# Mutating a nanobody against a RelE/ParE family toxin

The starting design is a nanobody of 122 residues, modelled in complex with a bacterial type II toxin-antitoxin system toxin of the RelE/ParE family. All structures and outcomes here are computed, with no experimental measurement behind them.

Target sequence: MELTFSKDALKFLKKLPTKDVKRVQTKILYLLNSVEQSGLVPSGELDIKALEGEWQGFLRMRVGKIRIIFAINSELDELQIHGINFRGNAYKTLSVDHAVALKIRT

Starting nanobody: QVQLQESGGGLVQAGGSLRLSCAASGTTLSDFANGWYRQAPGKERELVAGITRRGRTNYADSVKGRFTISRDNAKNTVYLQMNSLKPEDTAVYYCAVGFKSGSGTYIEALYWGQGTQVTVSS

Residues are numbered sequentially along each chain, without an antibody numbering scheme.

All three binding loops meet the toxin. In CDR1, Asp31 and Phe32 rest on the target's helical residues Leu29 and Gln25. In CDR2, Thr52, Arg53, Arg54 and Arg56 gather around the target's N-terminus, with the arginines forming salt bridges to its Glu36, Asp77 and Glu2. CDR3 runs beside the target's first strand, where Lys100 and Gly102 make backbone hydrogen bonds with its Phe5. Phe99, Glu108 and Leu110 of the same loop reach the target helix bearing Leu10, Leu13 and Lys14.

Each mutant is made from the best design so far, called the incumbent, and is compared with it.

## 1. F32Y

Phe32 of CDR1 lies against the target's Gln25, and F32Y adds a hydroxyl to its ring. Benchmarked against the incumbent, the mutant ranks about equally for predicted binding.

Tyr32 contacts the target's Leu29 instead, while the binder's Lys100 loses its hold on the target's Thr4 and Glu78. The rearrangement appears to bring no net benefit, and Phe32 stays.

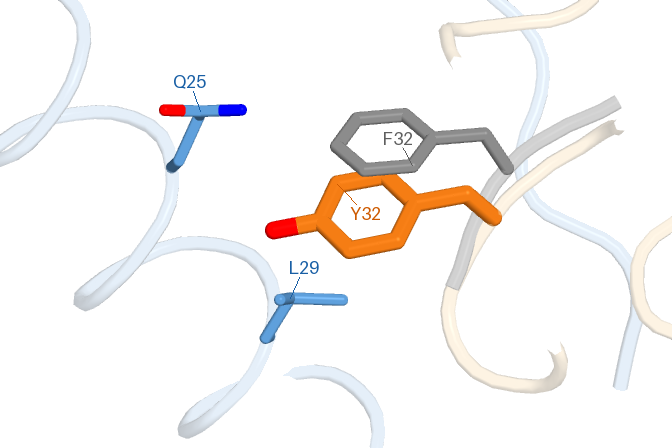
F32Y near the target's Gln25 and Leu29, with the old side chain in gray, the new one in orange and target residues in blue. Throughout, dashed lines are the polar contacts of just the one model drawn; the text goes by what most predictions agree on, which may be fewer bonds.

## 2. G102M

Gly102 of CDR3 has no side chain and holds the target's Phe5 through a backbone hydrogen bond. With G102M, the predicted interaction is greatly reinforced, and this mutant becomes the incumbent.

Met102 keeps the hydrogen bond and spreads across the target's Thr4, Phe5, Ser6, Gln80, Ile81 and His82. Covering this strand surface probably outweighs two losses elsewhere: the contact of Phe99 with the target's Leu3, and the salt bridge from Lys100 to its Glu78.

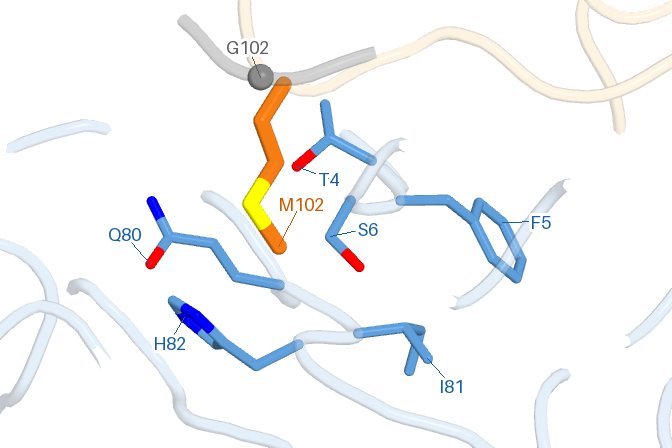
G102M with the target's Thr4, Phe5, Ser6, Gln80, Ile81 and His82.

## 3. F99I

In the incumbent, Phe99 of CDR3 sits among the target's Phe5, Leu10, Leu13 and Gln25. The F99I mutant is predicted to bind far worse and is dropped.

Ile99 retains Phe5 and Leu10 but no longer reaches Leu13 or Gln25. Isoleucine is still hydrophobic, so the likely problem is size and shape: a short, branched side chain cannot fill the space of an aromatic ring.

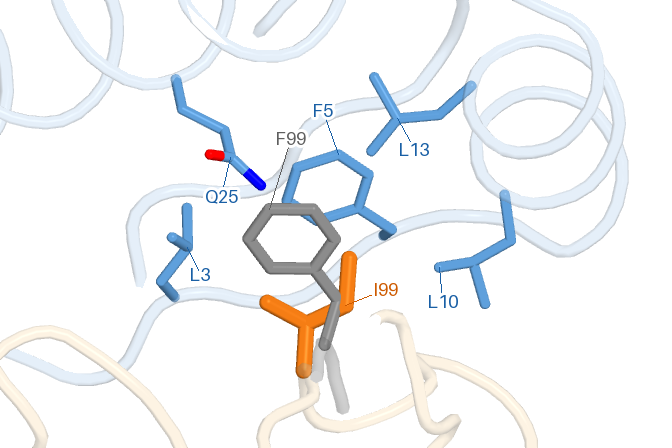
F99I with the target's Leu3, Phe5, Leu10, Leu13 and Gln25.

## 4. D31I

Asp31 of CDR1 rests against the target's Leu29. The binder with D31I is expected to bind less tightly than the incumbent, so Asp31 stays.

Ile31 also touches Leu29, and Phe99 regains the target's Leu3. These contacts do not explain the decline, but they show that placing a hydrophobic residue beside a leucine does not guarantee a gain.

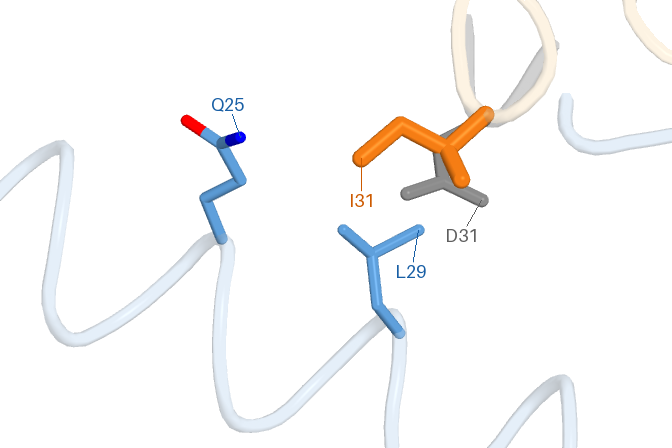
D31I with the target's Gln25 and Leu29.

## 5. M102R

Met102 covers the target's strands around Thr4 and Gln80. M102R is predicted to be a roughly neutral change, and methionine is retained.

Arg102 keeps the backbone bond and the contacts with the target's Thr4, Ser6 and Gln80, but gives up packing with Phe5, Ile81 and His82. Elsewhere, Phe99 trades the target's Leu10 for Leu3, and Glu108 loses its salt bridge to Lys14. Arginine's long, flexible stem may substitute adequately for methionine.

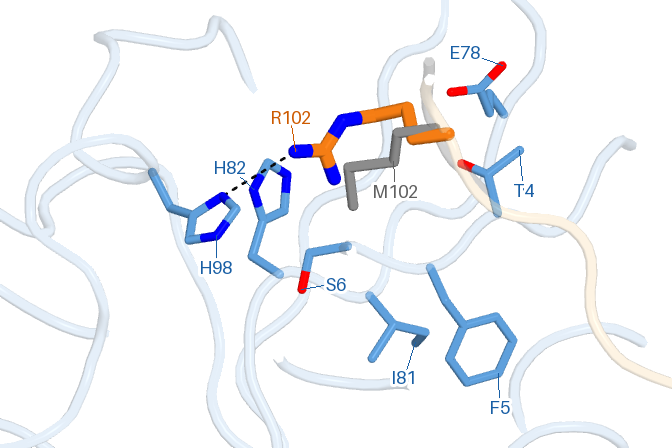
M102R with the target's Thr4, Phe5, Ser6, Glu78, Ile81, His82 and His98.

## 6. R56H

Arg56 of CDR2 now only grazes the target's Glu2. Compared with the incumbent, R56H ranks about the same for predicted binding and is not adopted.

His56 forms a hydrogen bond to Glu2, Thr52 settles against that same residue, and Phe99 touches the target's Leu3. The new bond may add little because other CDR2 residues already engage Glu2.

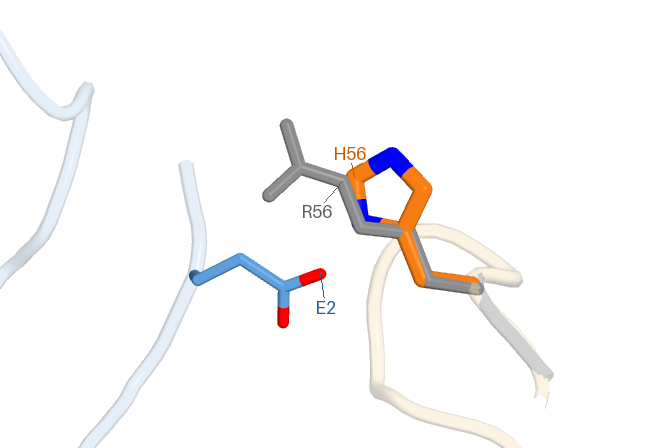
R56H with the target's Glu2.

## 7. Y111L

Tyr111 of CDR3 brushes the target's Lys22 and Gln25. Y111L undermines the predicted interaction, so the tyrosine stays.

Leu111 makes no consistent contact with the toxin, although Thr52 and Leu110 gain contacts with the target's Glu2 and Lys14, respectively. The ring's light touch may matter, or the ring may help hold CDR3 in shape.

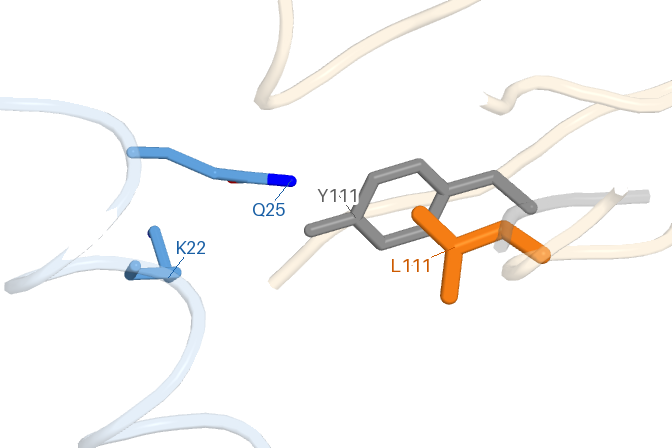
Y111L with the target's Lys22 and Gln25.

## 8. F99W

Phe99 contacts the target's Phe5, Leu10, Leu13 and Gln25, and F99W enlarges its ring system. The mutant is predicted to bind better and becomes the incumbent.

Trp99 keeps Phe5, Leu10 and Gln25 while exchanging Leu13 for Leu3. The Leu3 contact comes and goes among mutants, so it is unlikely to be the whole explanation. The order isoleucine, phenylalanine, tryptophan suggests that this site rewards a broad aromatic surface.

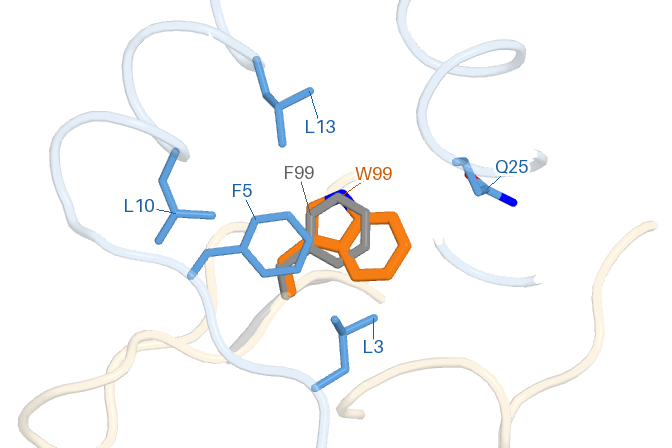
F99W with the target's Leu3, Phe5, Leu10, Leu13 and Gln25.

## 9. S101Q

Ser101 of CDR3 makes only glancing contact with the target's Thr4, Phe5 and Leu10. The binder with S101Q is expected to bind more tightly than the incumbent and takes its place.

Gln101 lies against Lys7 and Leu10 on the target helix. Its extra length probably lets it cover surface beyond the reach of serine, while its amide can remain compatible with water.

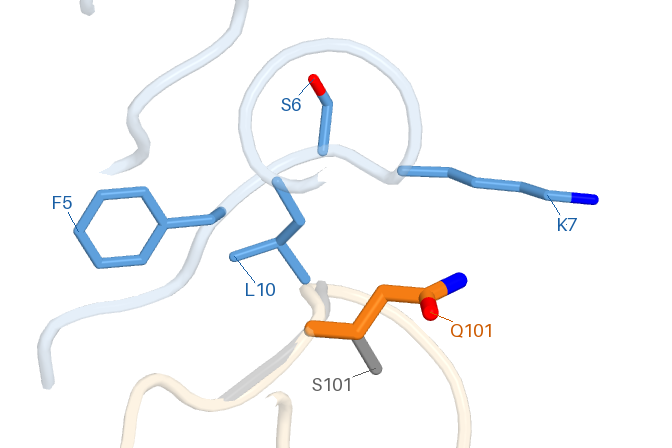
S101Q with the target's Phe5, Ser6, Lys7 and Leu10.

## 10. E108D

Glu108 of CDR3 leans on the target's Leu10 and Lys14 and forms a salt bridge with the lysine. E108D is predicted to give a worse binder, and the glutamate is kept.

Asp108 preserves the salt bridge and the Leu10 contact but loses the packing against Lys14. Thr52 also loses its packing with the target's Glu2. Since the charge is unchanged, glutamate's extra methylene group probably matters.

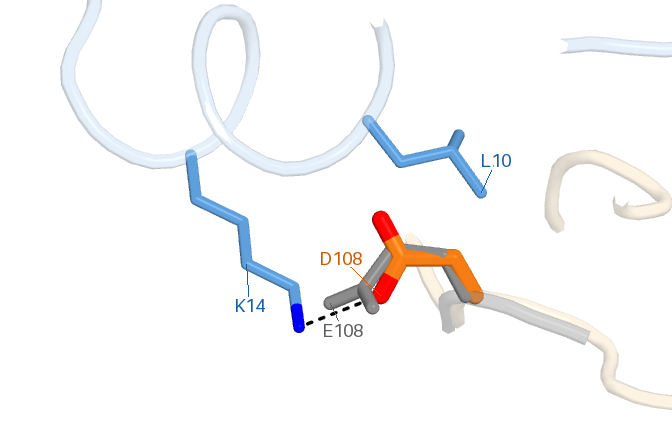
E108D with the target's Leu10 and Lys14.

## 11. R54L

Arg54 of CDR2 contacts the target's Met1 and Glu2, hydrogen-bonds to Glu2 through the backbone, and forms a salt bridge with Asp77. Against the incumbent, R54L ranks about equally for predicted binding, so Arg54 stays.

Leu54 keeps everything except the salt bridge, and Arg56 forms one with the target's Glu2. Either the Asp77 pairing contributes little or the new pairing compensates for it.

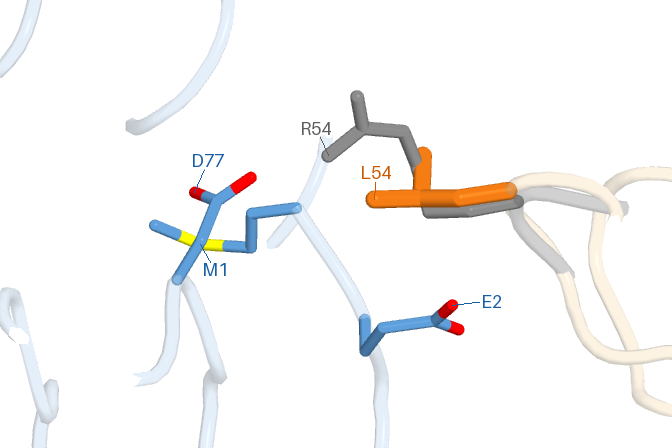
R54L with the target's Met1, Glu2 and Asp77.

## 12. D31N

D31N removes the charge from Asp31, beside the target's Leu29, with little change in shape. The predicted interaction is essentially undisturbed, and the incumbent stands.

Asn31 keeps the Leu29 contact. Taken with the isoleucine mutant, this suggests that a small polar side chain matters more here than a negative charge.

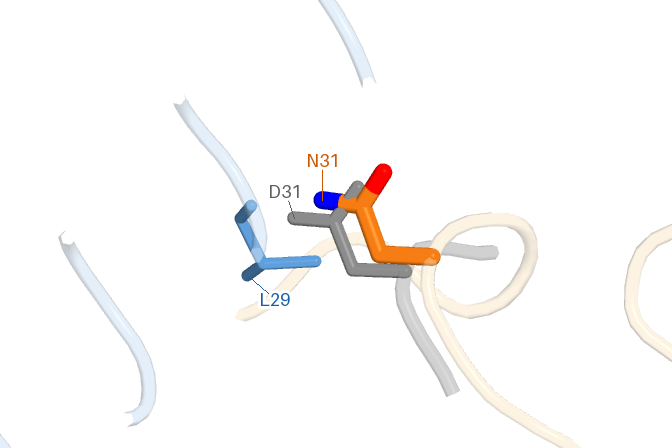
D31N with the target's Leu29.

## 13. K100H

In the incumbent, Lys100 of CDR3 engages the target only through its backbone hydrogen bond with Phe5. The K100H mutant is predicted to bind worse and is discarded.

His100 retains that bond, so the contacts leave the result unexplained. A ring may fit poorly beside the target's strand, or lysine's positive charge may help at a distance.

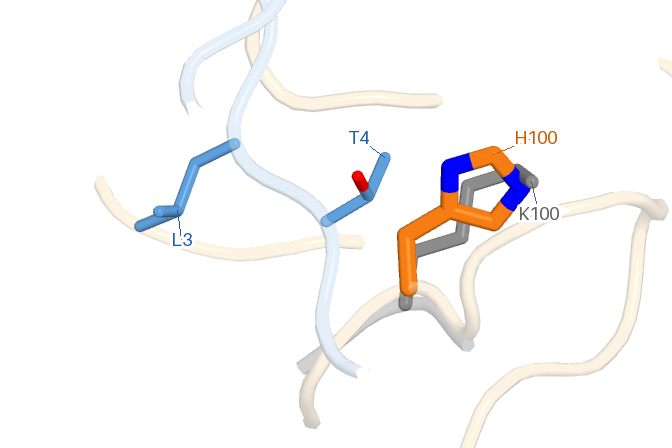
K100H with the target's Leu3 and Thr4.

## 14. R56H

R56H is tested again, now in the incumbent carrying Trp99 and Gln101, where Arg56 still only skims the target's Glu2. The mutant is expected to bind about as tightly as the incumbent, and Arg56 remains.

His56 again hydrogen-bonds to Glu2. The same outcome in both backgrounds suggests that this bond offers no advantage over arginine.

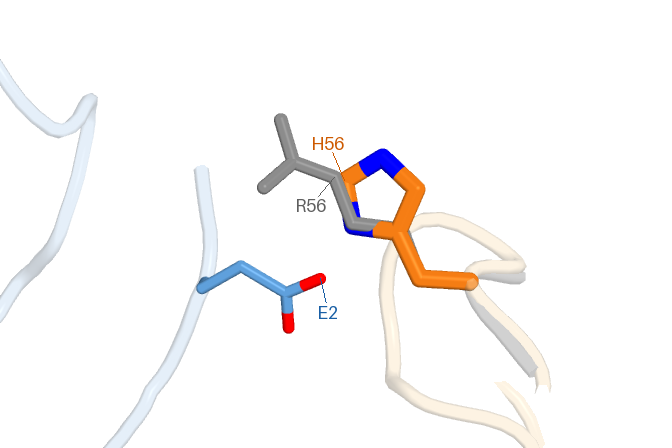
R56H with the target's Glu2.

## 15. K100F

K100F places a nonpolar ring on Lys100, whose backbone pairs with the target's Phe5. The prediction is a far worse binder, so lysine stays.

The backbone bond survives and Arg56 gains a salt bridge to the target's Glu2, so again the contacts do not account for the loss. Both replacements at position 100 remove a flexible, charged side chain, and the larger, more hydrophobic ring may be the harder to accommodate.

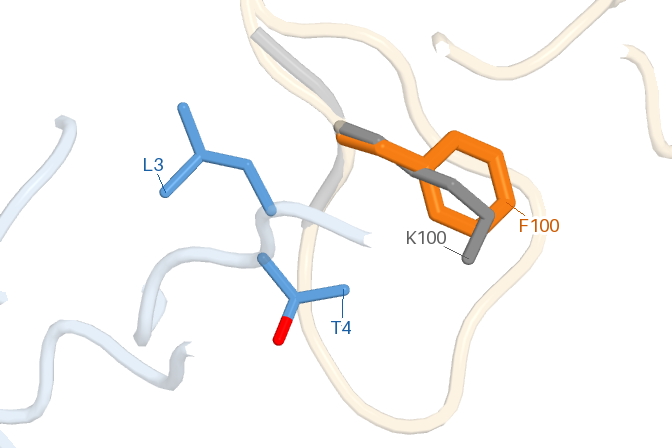
K100F with the target's Leu3 and Thr4.

## 16. D31K

D31K lengthens Asp31 and reverses its charge next to the target's Leu29. The mutant ranks below the incumbent for predicted binding and is set aside.

Lys31 makes only slight contact with Leu29. Its length or charge may be at fault, which fits the apparent preference for a compact polar residue here.

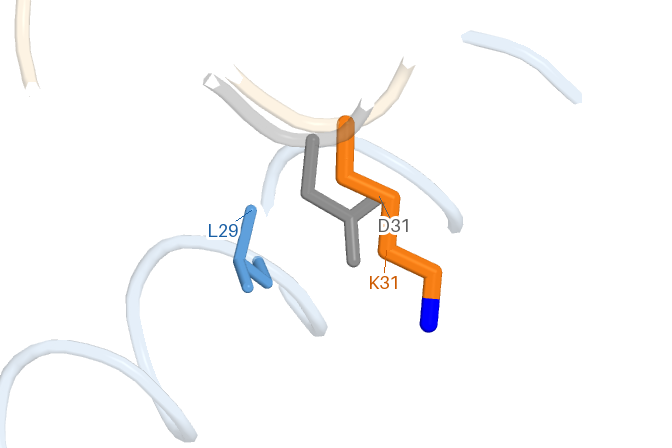
D31K with the target's Leu29.

## 17. M102F

Met102 now rests on the target's Thr4, Phe5, Ser6, Gln80 and His82. M102F weakens the predicted interaction, and methionine is retained.

Phe102 touches the same residues and keeps the backbone bond, so contacts alone do not separate the two. Methionine and arginine can both bend to follow the surface, whereas a rigid ring may fit less comfortably.

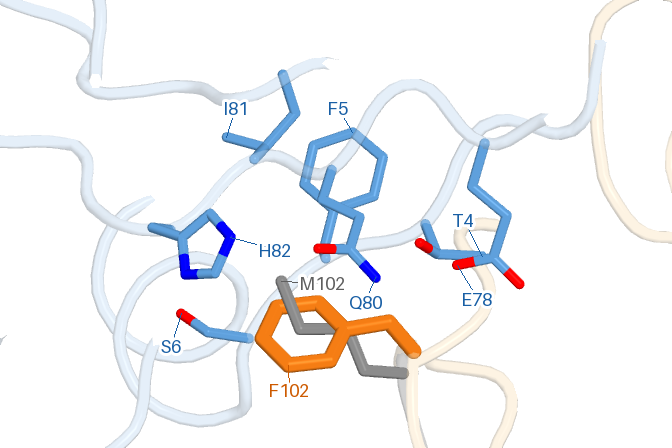
M102F with the target's Thr4, Phe5, Ser6, Glu78, Gln80, Ile81 and His82.

## What the target wants from a binder

The best design overall is F99W+S101Q+G102M. It is predicted to bind far better than the starting nanobody, and its interface is modelled with confidence.

Final nanobody: QVQLQESGGGLVQAGGSLRLSCAASGTTLSDFANGWYRQAPGKERELVAGITRRGRTNYADSVKGRFTISRDNAKNTVYLQMNSLKPEDTAVYYCAVGWKQMSGTYIEALYWGQGTQVTVSS

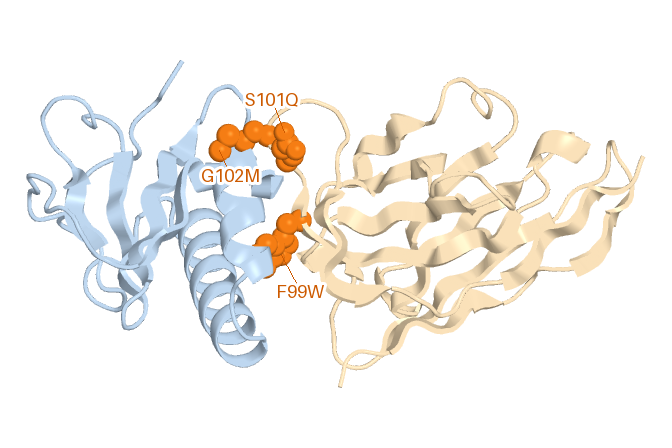
The final complex, with the target in pale blue, the binder in pale orange and the side chains that differ from the start as orange spheres.

The predictions favor a CDR3 that pairs its backbone with the target's Phe5 at positions 100 and 102 and fills the surface on either side. Position 99 does best with a large aromatic side chain against the target's Phe5, Leu10 and Gln25. Position 101 benefits from glutamine's reach toward Lys7 and Leu10. Position 102 favors a long, flexible side chain over the strands bearing Thr4 and Gln80, with methionine and arginine performing similarly.

Around this core, the predictions favor keeping Lys100, the full length of Glu108 against the target's Lys14, the ring of Tyr111, and aspartate or asparagine at position 31. CDR2 holds the target's N-terminus and tolerates leucine at 54 or histidine at 56, without a gain from either.

The substitutions to avoid, by these predictions, are rings at 100, glycine or phenylalanine at 102, isoleucine or lysine at 31, and smaller side chains at 99, 108 and 111.